Designing a minibinder against a bacterial DUF4186 domain-containing protein

The site on this bacterial DUF4186 domain-containing protein mixes aromatic rings and exposed loop backbone with charged side chains, many of them arginines. A binder has to cover the nonpolar surface while supplying partners for the polar groups it shields from water.

Target sequence: MPGRIFSGDAARTGGNAAGEEFEELFARLARSEFRSRFRLGPAEVAYAERKGAETLRRHAEDFVRTRLAPAVIPNDGRQTPMRGHPVFIAQHATACCCRKCLEKWHRIPAGRELSATEQRYVVAVLMAWIGRQPLRQAGTNRPVR

Starting minibinder, 73 residues: PTDEEVAEASRFLLSVEERGGPTNEDYYRLERAAVILKAALRDPGRRERLREAAKGDDGKFEQFQSIVEYNSQ

Structure prediction before any mutation:
Amino acid sequence: MPGRIFSGDAARTGGNAAGEEFEELFARLARSEFRSRFRLGPAEVAYAERKGAETLRRHAEDFVRTRLAPAVIPNDGRQTPMRGHPVFIAQHATACCCRKCLEKWHRIPAGRELSATEQRYVVAVLMAWIGRQPLRQAGTNRPVR
Amino acid sequence: PTDEEVAEASRFLLSVEERGGPTNEDYYRLERAAVILKAALRDPGRRERLREAAKGDDGKFEQFQSIVEYNSQ
């Protein structure tokens, strides 16, 4: 996957074969006008490259644990910013931004705390989406319009 | 941090939102501002003033805290 922010082993999560992880999910998201509009901009790509996959994964884990996993979330649906961190954009792009979206798109029931397995699934989805984004300095490898 | 540093960091965050999101240079300044604001949020009086500054939209203070937390690392 040349020209991607995270390539090879860094983009591979959960033991899936390369190129097949979340492929059906991403195809479904690509058919949504709202979800398919989200892209990391050059500033977010630069941020992600500077911080690296491990730091972003830790940030995503913290957000999921504290702001998404609880059974009751104040202002659910309004707590994830549209911008200001690559993980926030990934959450909107993958429908992992609130519990209602997790239920609709990922079949994860609202009304209870997310299990550790569900939290790892959400983090894996977020990191896979970020890792598929184009590199900032690859001028001829900018597939997103 | 001083009260002026806290006020300036807060105004910067608001200005980025009004401009539709951070540029690359904004992210570096945002990281520094987030360190200041994280420290300010530990003080109950400053925390309450920041909460008051964020009113007008449900969840805006929660979004502010998320931006501060994840850009101060």

All structures and effects on binding here come from computation, not experiment. Each mutant is built on and compared with the reference, the best design so far, which is initially the starting sequence.

1. Q65L+I67Y is expected to reduce affinity sharply. In the reference, binder I67 rests against target P81, while Q65 only grazes target R67. A tyrosine may be too bulky beside the proline, but the mutant has no reliable modelled pose in which to check this.

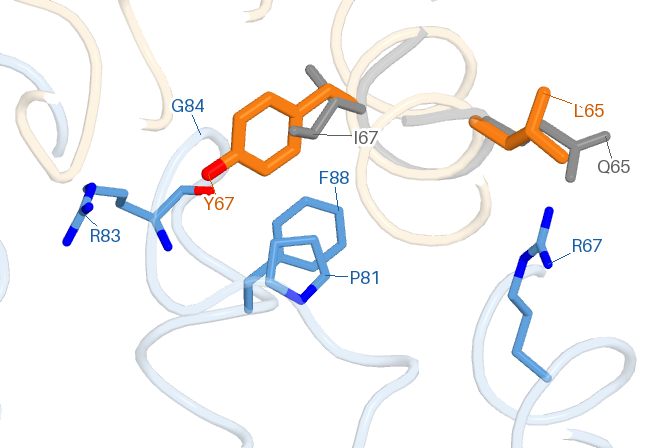
Q65L+I67Y overlaid on the reference pose near target R67 and P81, with old side chains gray, new ones orange and target residues blue. Throughout, dashed lines are the polar contacts of just the one model drawn; only those that persist from model to model count as bonds in the text.

2. Q63E+S66E brings a large predicted loss of affinity. Binder Q63 hydrogen-bonds to the backbone of target R78, S66 to target R67, and both lie against target P81. The mutant cannot be placed confidently. Despite the nearby arginines, carboxylates may be costly to bury here.

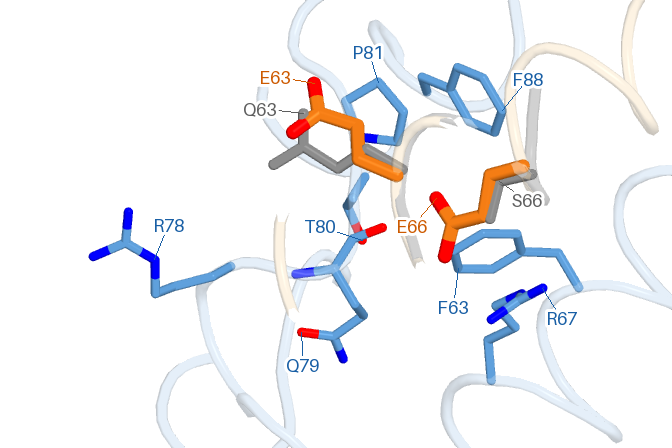
Q63E+S66E on the reference pose, beside target R67, R78 and P81.

3. Y27H+D57Q+Q63H is expected to reduce affinity greatly. Binder Y27 covers target A43, E44, Y47 and G84, while D57 and Q63 hold target R78 by a salt bridge and a hydrogen bond to its backbone. With all three altered and no dependable pose, the loss cannot be apportioned.

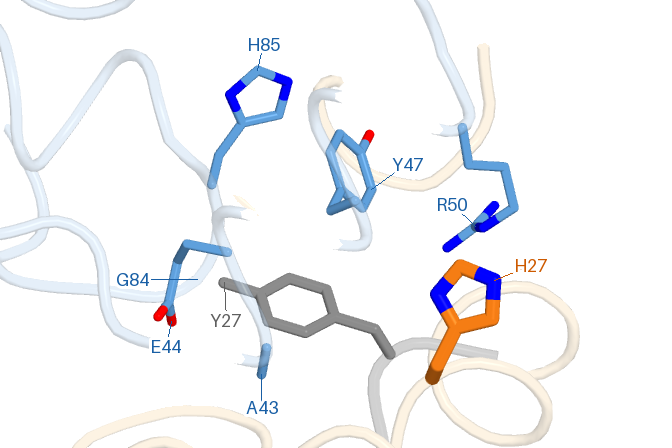
Y27H overlaid on the reference pose among target A43, E44 and Y47.

4. With D57L+E62D+Y70E, predicted affinity falls steeply. Leucine cannot keep the salt bridge to target R78, and glutamate lacks the ring that binder Y70 sets among target H59, F63, H85 and F88. Either loss could explain why no clear pose emerges; binder E62 has only marginal contacts to lose.

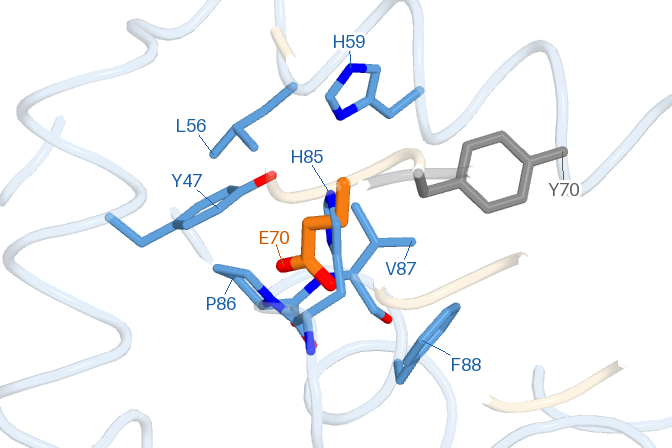
Y70E on the reference pose, with target H59, H85 and F88.

5. N24S+G59D+S66D is expected to reduce affinity markedly. In the reference, N24 leans on target A43 and G59 skims target N75 and R78. The mutant's placement is uncertain, but as in mutant 2, an acid replacing S66 may sit poorly against target P81 and F88.

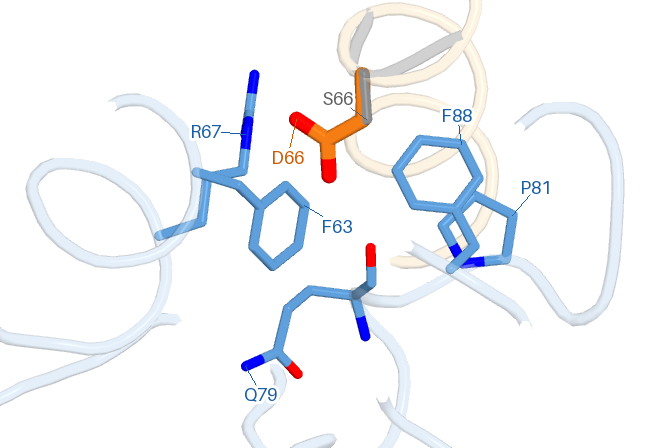
S66D on the reference pose, near target R67, P81 and F88.

6. Much weaker binding is predicted for E62D+I67W. No trustworthy pose results, but this is again a large aromatic where binder I67 meets target P81. Crowding is a plausible cause, although the accompanying change prevents a clean test.

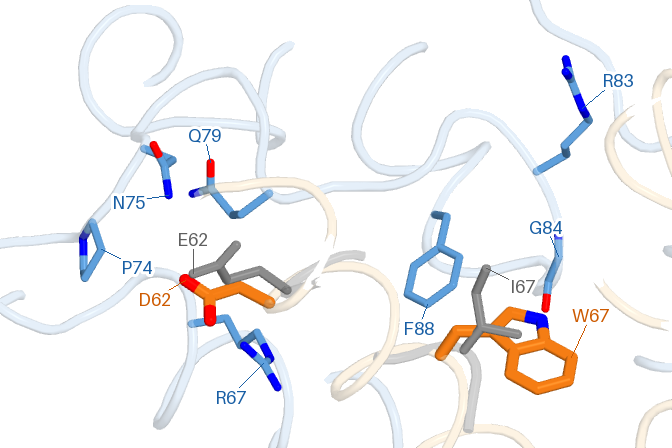
E62D+I67W overlaid on the reference pose beside target R67, N75 and F88.

7. E17M+D58E is also expected to reduce affinity substantially. Binder E17 and D58 merely brush target R83 and N75, respectively, and the mutant has no well-defined pose. These faint contacts do not explain the result.

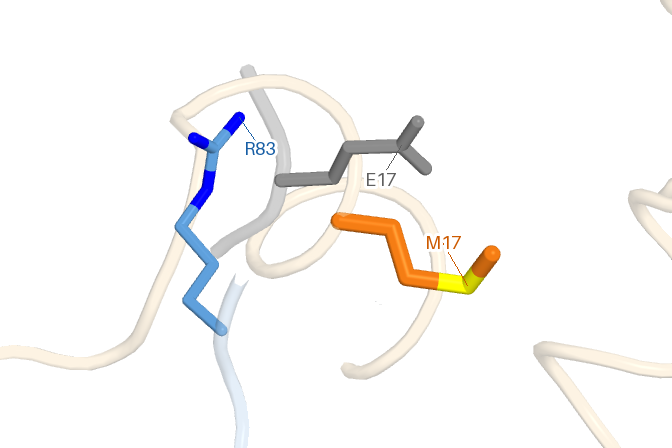
E17M on the reference pose, next to target R83.

8. For Y27M+D58L+Y70R, computed affinity drops far below the reference. Both broadly contacting binder tyrosines disappear, Y27 from beside target Y47 and Y70 from beside target F63 and F88. No convincing pose remains, perhaps because flexible chains replace these rings poorly.

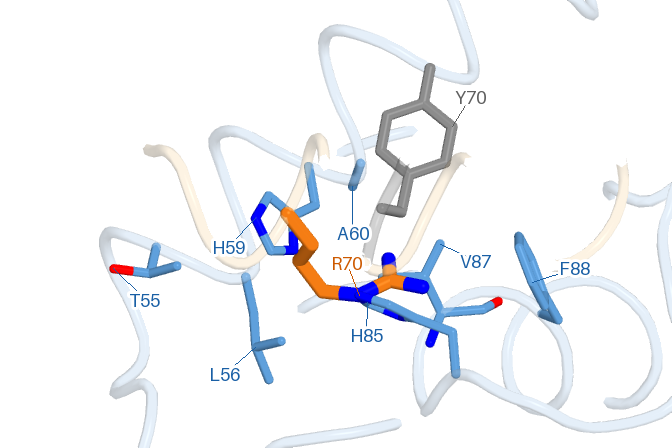
Y70R on the reference pose, among target H59, H85 and F88.

9. Y28E+N71F is expected to reduce affinity severely. Binder Y28 lies against and hydrogen-bonds to target R50, while N71 bonds to target Y47 and the G84 backbone. Phenylalanine has no polar group to do the same, which may contribute, though the mutant's pose is unresolved.

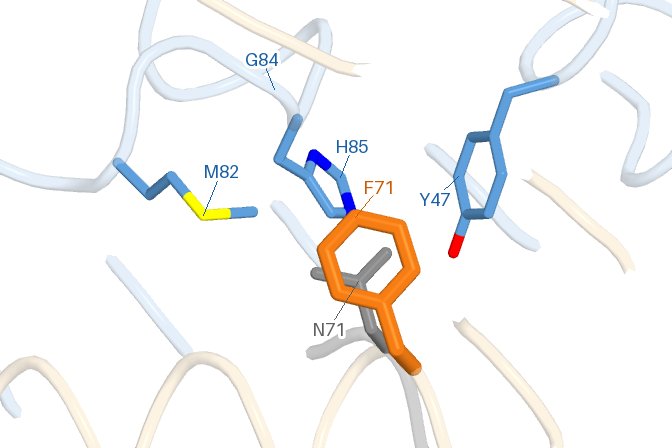
N71F with target Y47, G84 and H85.

10. D58E+E62D+E69K is expected to enhance affinity greatly, and becomes the reference. The shorter binder D62 forms a salt bridge with target R67 and a hydrogen bond to target N75. K69 pairs with the target's own D62, which the former glutamate may have repelled, while E58 stays peripheral. Binder Y70 and Q73 gain hydrogen bonds to target D62 and H59, respectively, and S66 loses its contacts with target R67 and F88. The new charge pairs probably help, but no change is isolated, and both D58E and E62D also occur in poorer mutants.

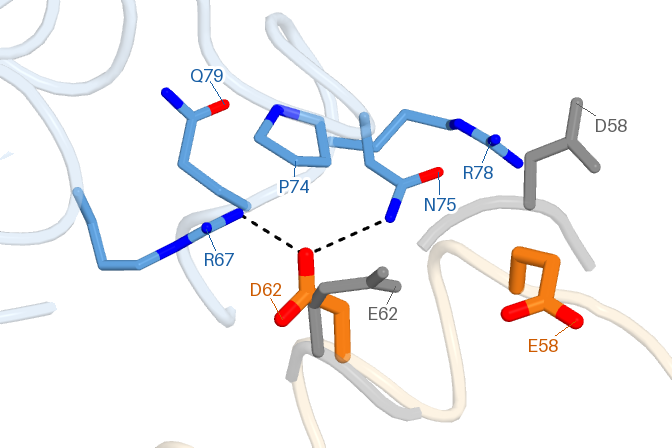
D58E+E62D beside target R67, N75 and R78.

11. N24W+E31Q+K69Y causes a large drop in predicted affinity. Neutral Q31 gives up salt bridges to target R50 and K51, and Y69 gives up the one to target D62. W24 meets target P42 instead of A43, and binder Y28 loses hold of target R50. The missing charge pairs are a likely cause.

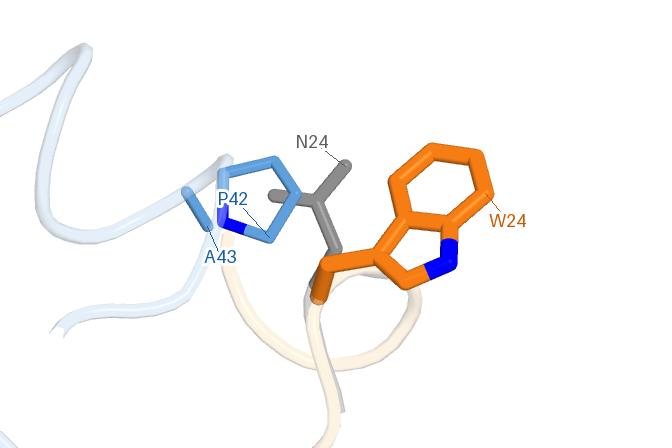
N24W near target P42 and A43, with the old binder laid onto the new pose.

12. Y28D+E58S+N71I is expected to reduce affinity heavily. The binder adopts a different pose, with D28 pairing with target K104 and I71 touching target R37. As in mutant 9, the side chains that bond to target R50, Y47 and G84 are gone, suggesting that Y28, N71 or both help set the orientation.

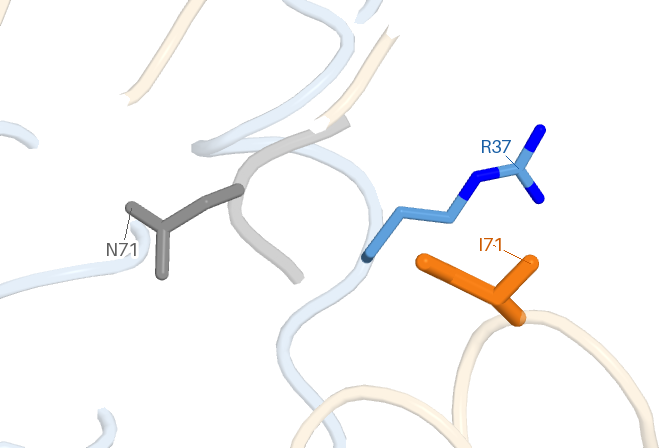
N71I near target R37, with the old binder laid onto the new pose.

13. Predicted affinity is far lower with E58L+Q73N. In the reference, E58 hardly reaches target N75, while Q73 hydrogen-bonds to target H59 and, through its backbone, to target K51. Asparagine might fall short of H59, but these edge contacts do not readily explain the absence of a credible pose.

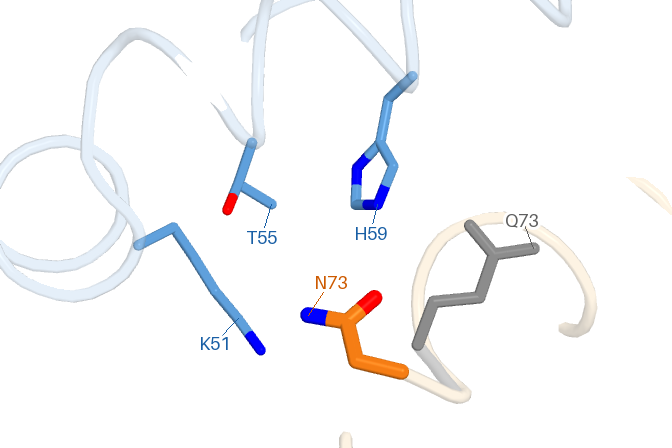
Q73N on the reference pose, beside target K51 and H59.

14. G21Y+Y27H+E58S is expected to reduce affinity considerably. Y21 settles against target A43 and E44, and S58 bonds to target N75. However, H27 only skims the patch that tyrosine covered and loses the bond to target E44, while binder N71 loses its bond to target Y47. The added contacts apparently cannot compensate.

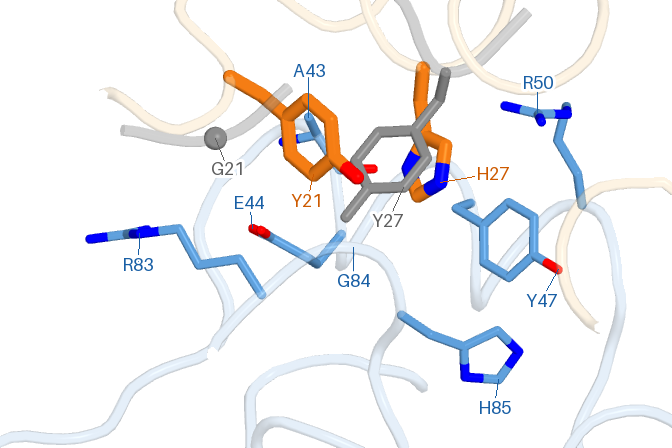
G21Y+Y27H with target A43, E44, Y47 and G84.

15. E17M+P22L is expected to enhance affinity, and both changes are carried into the new reference. The backbones of binder M17 and R19 now hydrogen-bond to target R83, replacing the bond from G20. L22 touches target G84 less than proline did, but binder L30 now rests there. Binder S66 gains contact with target F63, while Q73 loses its hydrogen bonds. Removing proline may let the loop resettle, though neither change is tested alone.

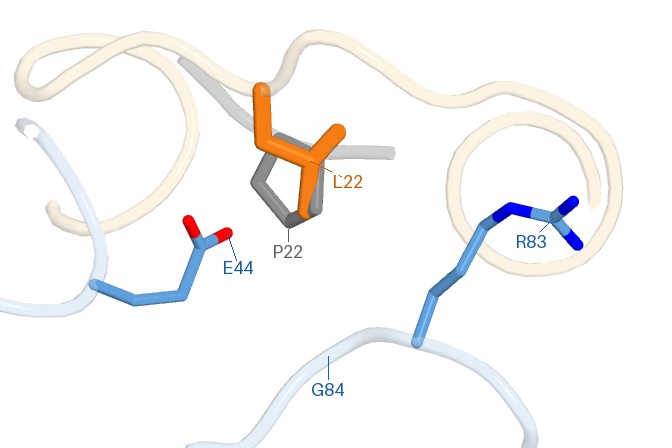
P22L near target E44, R83 and G84.

16. R19W+G20Q+N24I leaves expected affinity essentially unchanged, so the reference stays. W19 keeps the backbone bond to target R83 and lies against target R145, Q20 meets target V144, and I24 spans target A43 and A46. Binder D26 also pairs with R145. These gains may be offset as binder S66 and I67 lose contact with target F63 and F88.

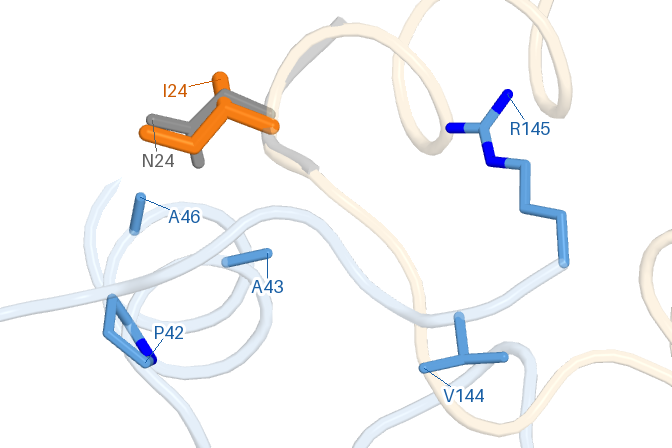
N24I with target A43, A46, V144 and R145.

17. E18D+N24Y+I67Q is expected to reduce affinity strongly. Binder E18 scarcely reaches target R83, N24 sits on target A43, and I67 contacts target P81 and F88. A polar amide probably suits that last, nonpolar patch poorly, but there is no reliable pose, and the other changes may contribute.

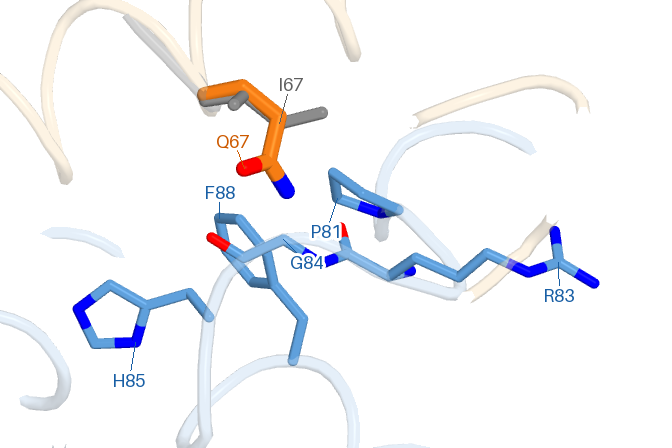
I67Q on the reference pose, near target P81 and F88.

The best design is mutant 15, which carries E17M+P22L+D58E+E62D+E69K and is predicted to bind far more tightly than the start.

Final sequence: PTDEEVAEASRFLLSVMERGGLTNEDYYRLERAAVILKAALRDPGRRERLREAAKGDEGKFDQFQSIVKYNSQ

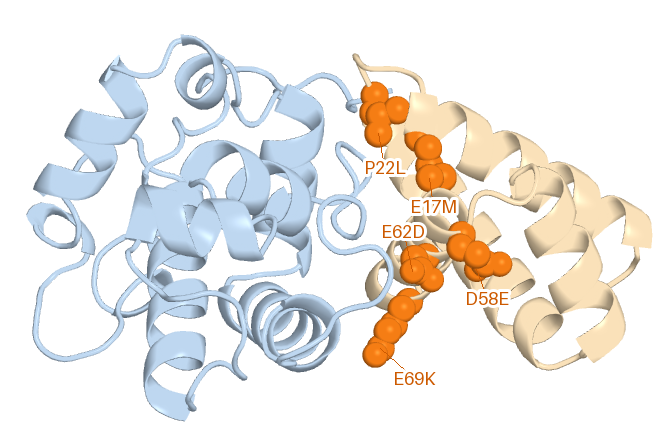
The final complex, with the target pale blue, the binder pale orange and side chains that differ from the start as orange spheres.

The predictions favor a binder built around two tyrosines: Y27 against target A43, E44, Y47 and G84, and Y70 against target H59, D62, F63 and F88. They also favor a medium-sized aliphatic side chain, I67, on target P81 and F88, with small, neutral S66 beside it. Binder Y28, Q63 and N71 supply hydrogen bonds to target R50, Y47 and exposed loop backbone, while the binder's backbone at positions 17 and 19 engages target R83.

Around this core, the favored charges match their local partners: acids at binder positions 31, 57 and 62 for target R50/K51, R78 and R67, respectively, and lysine at 69 for target D62. The predictions argue against replacing Y27 or Y70, placing acids at 66, putting aromatic or polar side chains at 67, or making 71 hydrophobic. Extra contacts at the rim bring no predicted benefit when central ones are lost. Because every mutant combines changes, each preference at a single position remains an inference.